# Reading an antibody interface with a FeoA-like protein

The target is a ferrous iron transporter FeoA-like domain-containing protein from Eubacteriales. Its binding site spans several strands, neighboring loops and a helical patch.

Target sequence: MTHIVQLTELKRGEKAVITELISFKEMRRRLQDMGMIEGTTVECVGKSPLGDPCAFLIRGAVIALRKEDAGSVMVECSD

Starting antibody Fv: VH: QVQLVQSGAEVKKPGSSVKVSCKASGGTFSGSTFHWVRQAPGQGLEWIGRINILSDIINYNQKFKGRATITADKSTSTAYMELSSLRSEDTAVYYCARTRQSPEEVSEYWGQGTLVTVSS VL: QIQLTQSPSSLSASVGDRVTITCSASSSVQLMYWYQQKPGKAPKAWIYYASNLASGVPSRFSGSGSGTDYTLTISSLQPEDFATYYCQQRLSYPFTFGGGTKVEIK

Structure prediction before any mutation:
């Protein structure tokens, strides 16, 4: 079984597949340029002490995203 | 210009199967998700399932579990939906819809629909 | 599964009227789409992510809402807006549609 959540809901070590980006224009372009493309696997590799920003592994690169940006990325997880 | 051309109307007997094709032209086939939706005469829209072309992840409406099979052929840019064990309640227009996300917008295009009539 | 309830199921209004259609979800959704369908035609994507107009949609249309309650508004109804409008959620499988709202022009 799979379900869709915001990227911000991934815990350290969890992997998911990107389904949609609900941000627009410059933010969507930035996310897509970093590899946040529908169908691509992403993994949460860590969170800052305050839980924001979070670090994500995508296409072999680790990127940090604030909750506002990561919250616009919808992902599909296995239960 | 993106176009989705579906296979022609079909008349089927109960218990048989139908396979509807949806050929995409224009735009990148592998960068999209294809949805299948049906509409019985005079009724609303009902989601059947989808396939993401890049990840090959397929999701079905549980109502059609075991009867619906969604596939795609990347070499011909064609998505397929097969419905087996047909009953009269399956009489509907079957649509494919392609969703793609660009930086500027989400685009979604629908095929013209394929009427499937199930009667004895 | 998430049930979407559209209101009203049908309405009649005059050209120039402000028309509001509602879509109420049985649980919170973030991925609400709206479609326009004319008789005999395939649906057209109209509004995505609650408030973003699809390409080519006239600016008299707007969408709003969050959580469980969403609206589609036509600020000044035109003859070409005669159609059935559907909402759809794409958060939880199956991606359910509302029952539709038929807009008729007096």
């Amino acid at each position: 079984m799979t379900h869709i959540v915001q990227l911000t809901e991934l815990k350290r070590g969890e992997k998911a597949v990107i389904t949609e980006l609900i941000s627009f224009k410059e933010m969507r372009r930035r996310l897509q340029d970093m590899g946040m493309i529908e169908g691509t696997t992403v993994e949460c590799v860590g969170k800052s002490p305050l839980g924001d920003p979070c670090a994500f592994l995508i296409r072999g690169a680790v990127i940090a995203l604030r909750k506002e940006d990561a919250g616009s990325v919808m992902v599909e997880c296995s239960d | 210009q993106v176009q989705l051309v579906q296979s022609g109307a079909e008349v089927k007997k109960p218990g048989s199967s139908v396979k509807v094709s949806c050929k995409a032209s224009g735009g990148t086939f592998s960068g999209s998700t294809f949805h299948w939706v049906r509409q019985a005469p005079g009724q609303g829209l009902e989601w059947i399932g989808r396939i993401n072309i890049l990840s090959d992840i397929i999701n079905y409406n549980q109502k059609f579990k075991g009867r619906a099979t969604i596939t795609a052929d990347k070499s011909t840019s064609t998505a397929y939906m097969e419905l087996s064990s047909l009953r009269s309640e399956d009489t509907a227009v079957y649509y494919c819809a392609r969703t793609r996300q660009s930086p500027e917008e989400v685009s979604e295009y629908w095929g013209q629909g394929t009427l499937v009539t199930v009667s004895s | 599964q998430i049930q979407l309830t559209q209101s009203p199921s049908s309405l009649s209004a005059s050209v120039g009227d402000r028309v509001t259609i509602t879509c109420s979800a049985s649980s919170s959704v973030q991925l609400m789409y709206w479609y326009q369908q004319k008789p005999g035609k395939a649906p057209k994507a109209w509004i995505y992510y609650a408030s973003n107009l699809a390409s080519g949609v006239p600016s008299r249309f707007s969408g709003s809402g969050s959580g469980t309650d969403y609206t589609l508004t036509i600020s000044s109804l035109q003859p070409e807006d005669f159609a059935t409008y559907y909402c759809q959620q794409r958060l939880s499988y199956p991606f359910t549609f509302g029952g539709g709202t038929k807009v008729e022009i007096k």

All structures and changes in binding described here are computed from predicted interfaces rather than measured. Antibody residues carry H: for the heavy chain or L: for the light chain and are numbered sequentially along each; target residues have no prefix. Each variant is compared with the parent sequence, the best design up to that point.

## 1. H:G31L

H:Gly31, in CDR-H1, makes no steady target contact. Can the H:G31L variant out-bind the parent sequence?

Prediction: Yes, it can, and the replacement is kept. Leucine only grazes Ile37. It may add a little hydrophobic cover, but so light a contact hardly explains the gain.

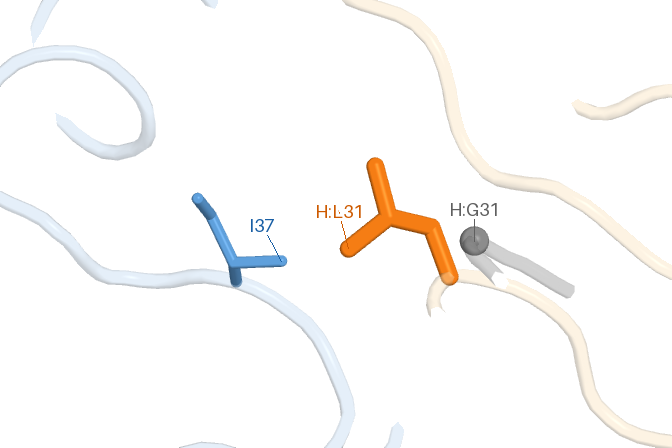
H:G31L near Ile37, with the old residue gray, the new side chain orange and the target blue. These views use one predicted model apiece and draw its polar contacts as dashes; the text follows the consensus of the predictions, so the two can differ.

## 2. H:S102I

H:Ser102, in CDR-H3, hydrogen-bonds to Arg28 through its backbone. Does H:S102I improve binding, or is it a liability?

Prediction: It improves binding and is carried forward. The backbone bond persists, and Arg28 gains hydrogen bonds with L:Tyr49 and the H:Glu105 backbone. The branched isoleucine may favor a loop shape that suits this helical residue.

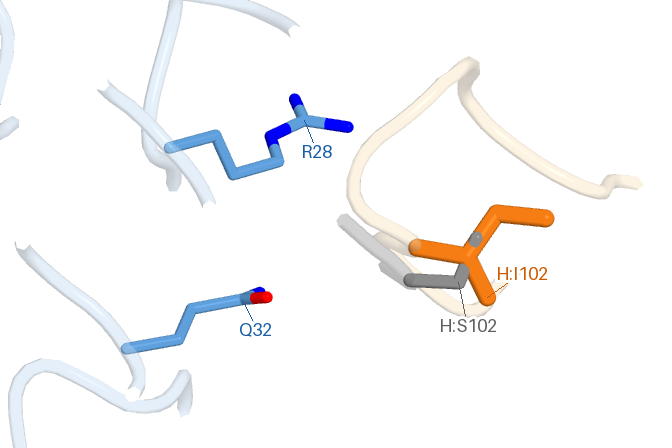
H:S102I beside Arg28 and Gln32.

## 3. H:P103Q

H:Pro103, in CDR-H3, rests against Arg29 and shares a backbone-to-backbone hydrogen bond with Lys25. Does the H:P103Q variant hold the target more tightly?

Prediction: Seemingly not; its grip loosens, so proline stays. The glutamine backbone bonds to Arg28 and Gln32, while H:Ile102 and H:Glu105 lose their backbone bonds to Arg28, and L:Leu31 leaves Ile22. The loop appears to settle differently, though the contacts alone do not establish why this is worse.

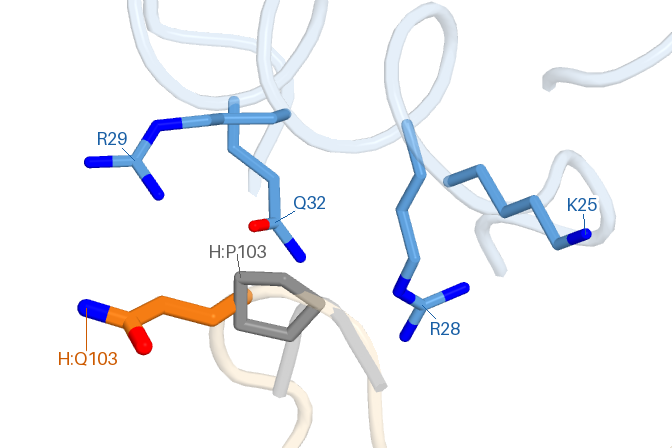
H:P103Q among Lys25, Arg28, Arg29 and Gln32.

## 4. H:S55R/H:E104A

H:Ser55, in CDR-H2, lies against Gly39, and H:Glu104, in CDR-H3, forms a salt bridge with Arg29. What is the expected effect of H:S55R/H:E104A?

Prediction: It is expected to diminish binding greatly, and neither replacement is kept. The variant cannot be placed reliably on the target, so its contacts are unknown. Crowding by arginine and removal of the acidic side chain are both plausible causes.

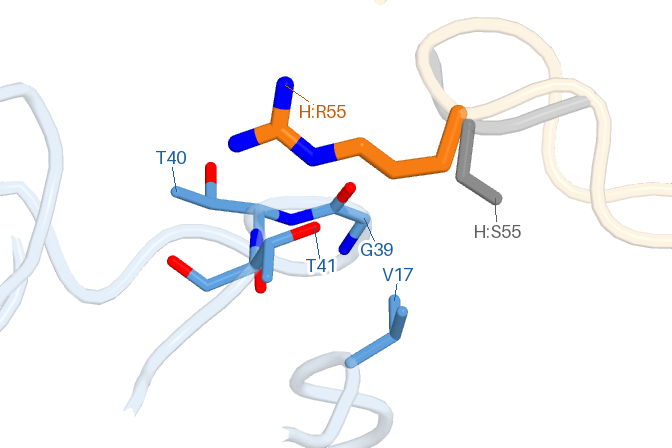
H:S55R laid onto the parent's pose, near Val17, Gly39, Thr40 and Thr41.

## 5. L:Y49F

L:Tyr49, in CDR-L2, touches Glu20, Ile22 and Phe24, and hydrogen-bonds to Glu20, Arg28 and the Leu21 backbone. Does L:Y49F make the binder stickier?

Prediction: No, about equally sticky, and tyrosine stays. Phenylalanine loses the hydrogen bonds but preserves the packing, suggesting that the ring matters more than its hydroxyl.

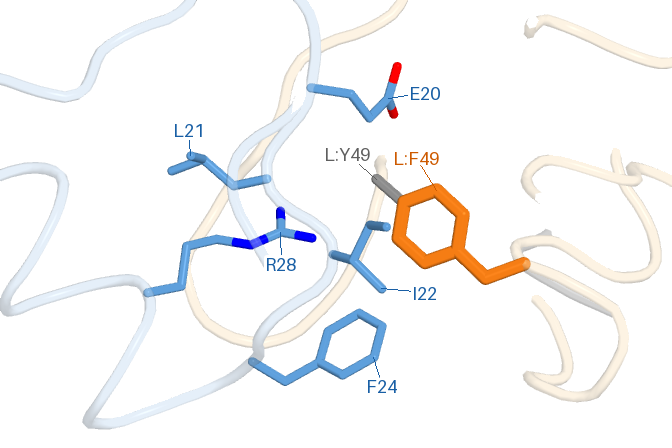
L:Y49F with Glu20, Leu21, Ile22, Phe24 and Arg28.

## 6. L:Y49W

The same L:Tyr49 lies along Glu20, Ile22 and Phe24, within bonding reach of Arg28. Does L:Y49W push affinity up or down?

Prediction: Down, so the parent sequence stands. Tryptophan hydrogen-bonds to Glu20 and presses against Leu21, Ile22 and Arg28. Its Phe24 contact is missing, as is the H:Glu105 backbone bond to Arg28. The larger ring probably fits this space less well.

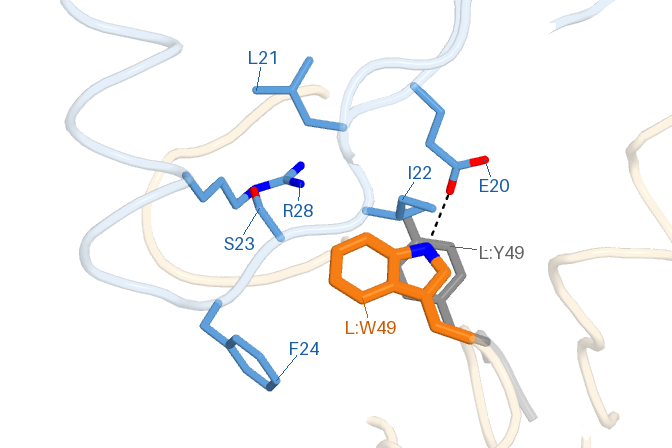
L:Y49W beside Arg28 and the stretch from Glu20 to Phe24.

## 7. H:P103D/L:Y49H

H:Pro103 meets Lys25 and Arg29, while L:Tyr49 engages Glu20, Leu21, Ile22, Phe24 and Arg28. Can the H:P103D/L:Y49H variant out-bind the parent sequence?

Prediction: No, it ties and is set aside. The aspartate backbone bonds to Arg28 and Gln32, while histidine bonds to Glu20 and touches Ile22. H:Ile102 switches its backbone bond from Arg28 to Gln32 and reaches Ile37; the bonds from H:Glu105 to Arg28 and H:Gln101 to Leu21 disappear. The parent's arrangement around Arg28 therefore seems replaceable, perhaps because an acid suits this basic patch, but the replacements' separate effects are unknown.

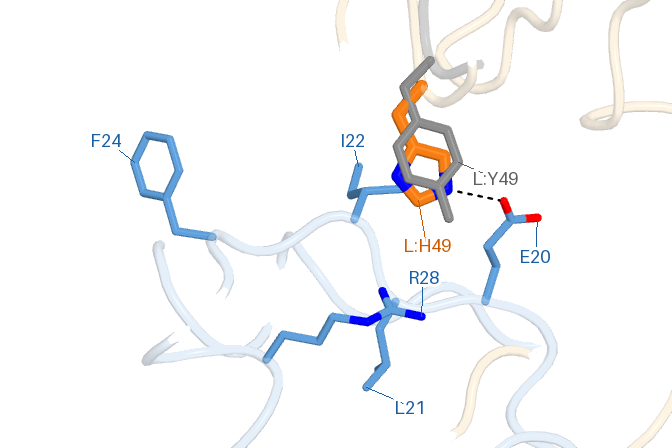
L:Y49H with Glu20, Leu21, Ile22, Phe24 and Arg28.

## 8. H:L54Y/H:E104M

H:Leu54, in CDR-H2, covers Gly39, and H:Glu104 pairs with Arg29. Does H:L54Y/H:E104M improve binding, or is it a liability?

Prediction: It is a liability and is dropped. Tyrosine still covers Gly39, while methionine leans on Lys25 and cannot form the salt bridge. Losing that charge could explain both this result and variant 4, but each includes a second replacement.

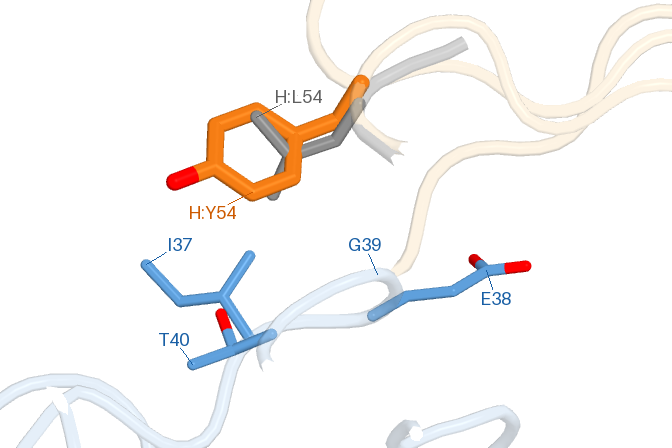
H:L54Y beside Ile37, Glu38, Gly39 and Thr40.

## 9. H:N52I/L:L31I

H:Asn52, in CDR-H2, only brushes Glu38 and Gly39; L:Leu31, in CDR-L1, contacts Ile22. Does the H:N52I/L:L31I variant hold the target more tightly?

Prediction: Seemingly yes, and both replacements join the parent sequence. H:Ile52 settles against Glu38, L:Ile31 retains the Ile22 contact, and H:Gln101 now touches Arg28. A closer fit of the branched side chains is plausible, though neither can be credited alone.

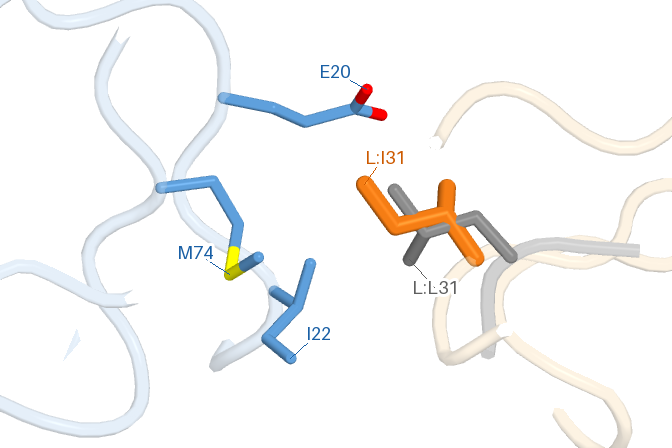
L:L31I near Glu20, Ile22 and Met74.

## 10. H:L54N/L:Y93R

H:Leu54 now covers Ile37 and Gly39. L:Tyr93, in CDR-L3, lies against Ile4 and Glu76, hydrogen-bonding to the latter. What effect on binding is expected from H:L54N/L:Y93R?

Prediction: Binding is expected to diminish greatly, and the parent sequence stands. Asparagine bonds to the Glu38 backbone, while arginine bonds to Thr2 and forms a salt bridge with Glu76. H:Asn59 loses its own bond to Glu76. The new polar contacts apparently fail to repay lost packing at one or both positions.

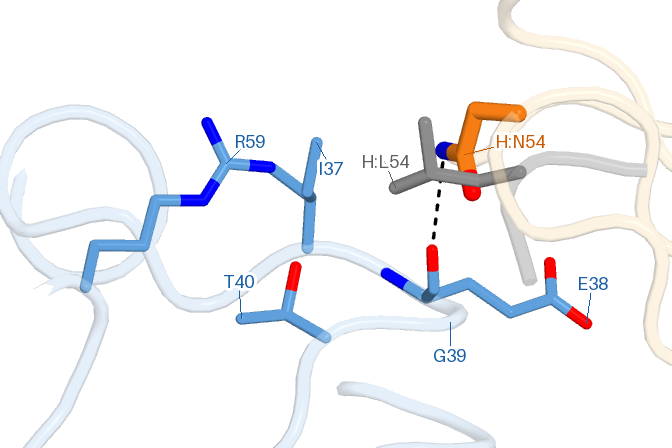
H:L54N with target residues Ile37, Glu38, Gly39, Thr40 and Arg59.

## 11. H:I52E

H:Ile52 rests against Glu38. Does H:I52E make the binder stickier?

Prediction: No, far less sticky, so isoleucine stays. Glutamate touches Glu38 and Gly39 and bonds to the Gly39 backbone, but it brings a negative charge close to Glu38. Repulsion likely outweighs the added hydrogen bonding.

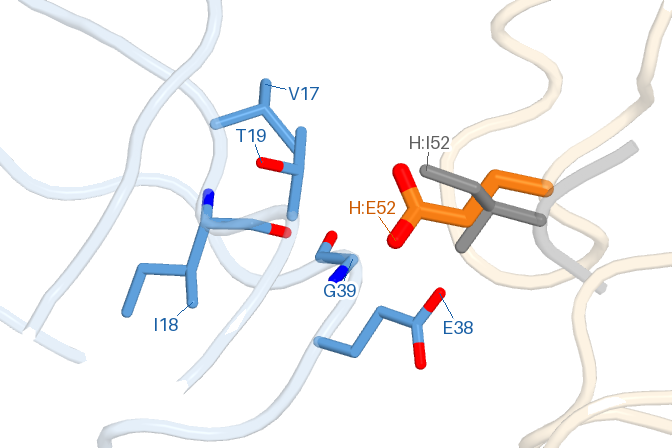
H:I52E near Val17, Ile18, Thr19, Glu38 and Gly39.

## 12. L:Q30I

L:Gln30, in CDR-L1, leans on Gln6. Does L:Q30I move affinity up or down?

Prediction: Neither direction, it seems, and glutamine stays. Isoleucine keeps the Gln6 contact, which apparently needs no polar group. Elsewhere, H:Ile52 reaches Thr19, and H:Gln101 trades hydrogen bonds to Thr19 and Glu38 for packing against Leu21 and Glu38.

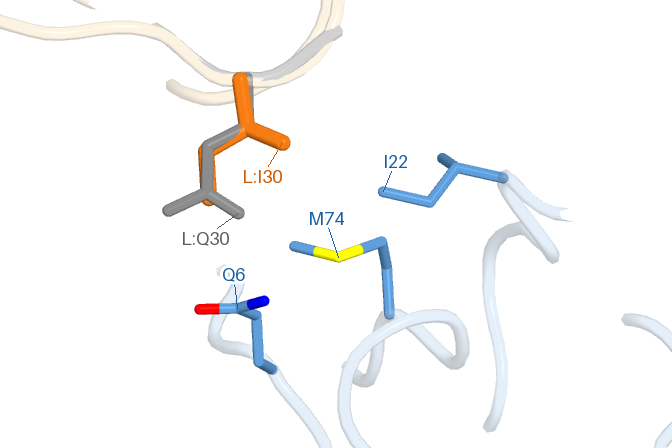
L:Q30I with Gln6, Ile22 and Met74.

## 13. H:N59H

H:Asn59, in CDR-H2, hydrogen-bonds to Glu76. Can the H:N59H variant out-bind the parent sequence?

Prediction: No, it falls short and is not kept. Histidine retains the bond, presses against Glu76 and adds a bond to Thr2. These contacts do not explain the decline, although the ring may be too bulky here.

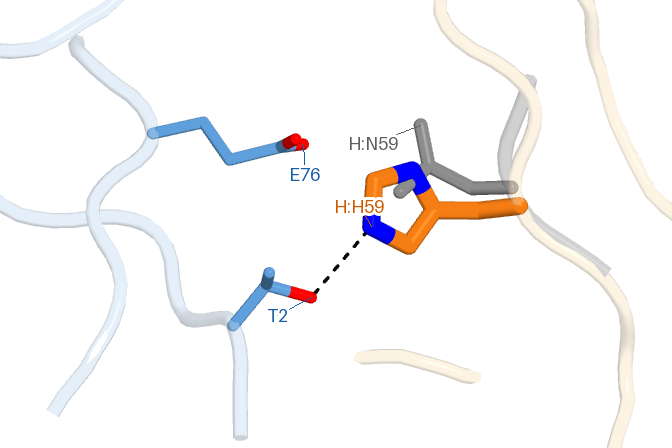
H:N59H beside Thr2 and Glu76.

## 14. H:N59R/H:I102N

H:Asn59 bonds to Glu76, and the H:Ile102 backbone bonds to Arg28. Does H:N59R/H:I102N improve binding, or is it a liability?

Prediction: It is a liability, leaving the parent sequence unchanged. Arginine touches Thr2 and forms a salt bridge with Glu76; the new asparagine's backbone bonds to Arg28 and Gln32. However, H:Gln101 loses its Arg28 contact and its bonds to the Thr19 and Leu21 backbones. Extra bulk near Glu76, a shifted CDR-H3, or both could be responsible.

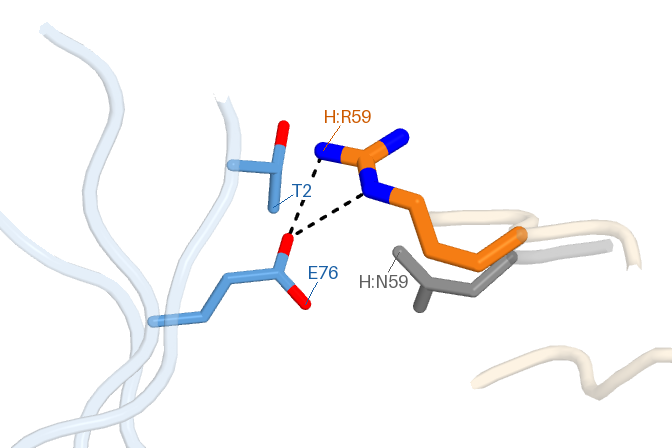
H:N59R beside Thr2 and Glu76.

## 15. H:L31F/L:Y33K

H:Leu31 skims Ile37, and L:Tyr33, in CDR-L1, hydrogen-bonds to Glu20. Does the H:L31F/L:Y33K variant hold the target more tightly?

Prediction: Seemingly not; its grip loosens sharply, and it is dropped. Phenylalanine finds no lasting contact, while lysine forms a salt bridge with Glu20. CDR-H3 loses hydrogen bonds to Thr19, Lys25 and Arg28. A flexible, charged lysine may substitute poorly for the ring, but the loss of H:Leu31 may also contribute.

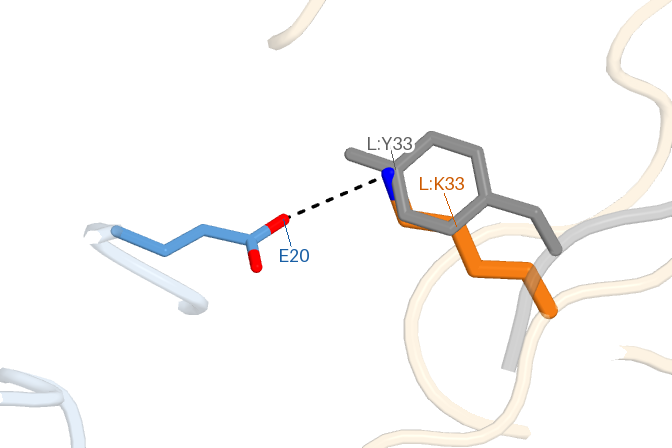
L:Y33K beside Glu20.

## 16. H:I57L/L:L91K

H:Ile57, in CDR-H2, contacts Val17, and L:Leu91, in CDR-L3, contacts Ile4. What is the expected effect of H:I57L/L:L91K?

Prediction: Essentially no effect on binding is expected, and the parent sequence stays. Leucine keeps Val17 and reaches Glu76. Lysine lies along Ile4 and Met74 and bonds to the Ile4 backbone. Its hydrocarbon stem may stand in for leucine, though the replacements could also offset each other.

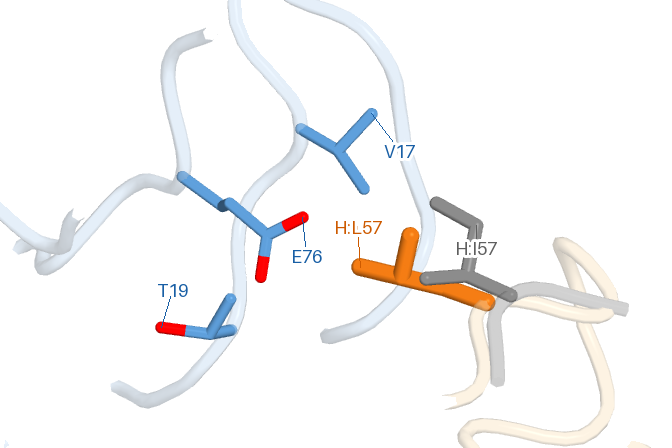
H:I57L near Val17, Thr19 and Glu76.

## 17. L:Y93R

L:Tyr93 covers Ile4 and both touches and hydrogen-bonds to Glu76. Does L:Y93R alone make the binder stickier?

Prediction: No, far less sticky, so tyrosine stays. Arginine forms a salt bridge with Glu76 but gives up the ring's packing, and H:Asn59 again loses its bond to Glu76. This replacement is thus sufficient for a large predicted loss like that of variant 10. Glu76 already pairs with H:Arg50, so another positive charge probably offers little compensation.

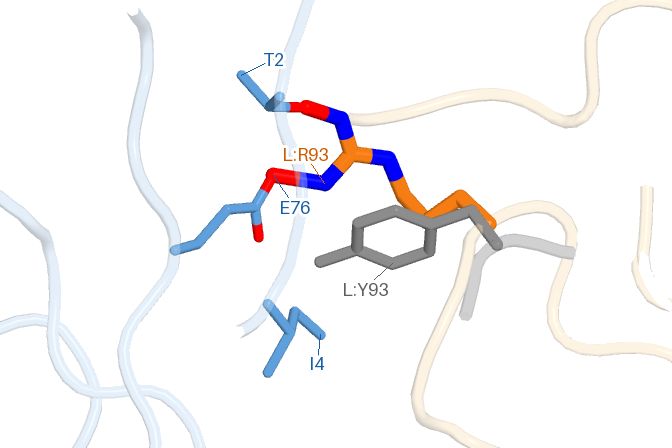
L:Y93R with Thr2, Ile4 and Glu76.

## The resulting design

The best design is variant 9, carrying H:G31L/H:N52I/H:S102I/L:L31I. It is predicted to bind far better than the starting antibody, and its interface is modeled with confidence.

Final sequence: VH: QVQLVQSGAEVKKPGSSVKVSCKASGGTFSLSTFHWVRQAPGQGLEWIGRIIILSDIINYNQKFKGRATITADKSTSTAYMELSSLRSEDTAVYYCARTRQIPEEVSEYWGQGTLVTVSS VL: QIQLTQSPSSLSASVGDRVTITCSASSSVQIMYWYQQKPGKAPKAWIYYASNLASGVPSRFSGSGSGTDYTLTISSLQPEDFATYYCQQRLSYPFTFGGGTKVEIK

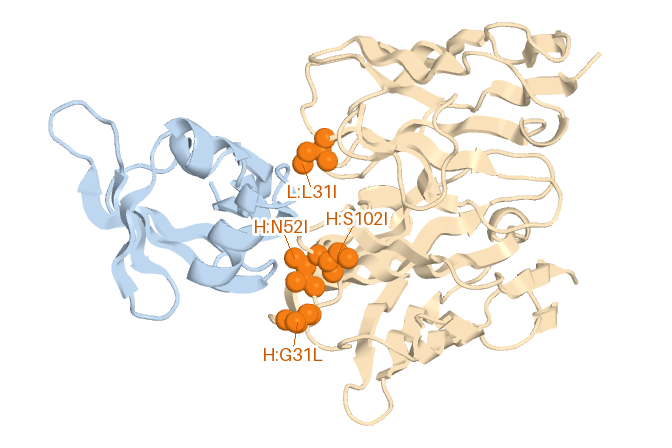
The final complex, with the target pale blue, the binder pale orange and side chains that differ from the start as orange spheres.

## What this target wants from a binder

Along Ile37, Glu38 and Gly39, the predictions favor aliphatic side chains: H:Leu31 at the edge, with H:Ile52 and H:Leu54 in closer contact. H:Thr33 supplies a hydrogen bond to Glu38, and the small H:Ser55 sits against Gly39.

At Glu76, they favor aromatic L:Tyr93 and compact H:Asn59 alongside the H:Arg50 salt bridge. Nearby, L:Leu91 and L:Phe95 cover Ile4, and H:Ile57 covers Val17. Around Glu20 and Ile22, the preferred design has L:Ile31, L:Tyr33 and L:Tyr49, with phenylalanine serving about equally well at that last position.

Against the helix, the favored CDR-H3 has H:Ile102 and H:Pro103, whose hydrogen bonds come from the backbone, while polar H:Gln101 reaches the Thr19 and Leu21 backbones. Keeping H:Glu104 is prudent, although it is never replaced alone and its salt bridge is not among the final contacts.

The predictions argue against an acid beside Glu38, tryptophan in place of L:Tyr49, glutamine for H:Pro103, larger residues for H:Asn59 and arginine for L:Tyr93. On this surface, a new salt bridge or hydrogen bond appears to be no reliable substitute for a side chain that already fits.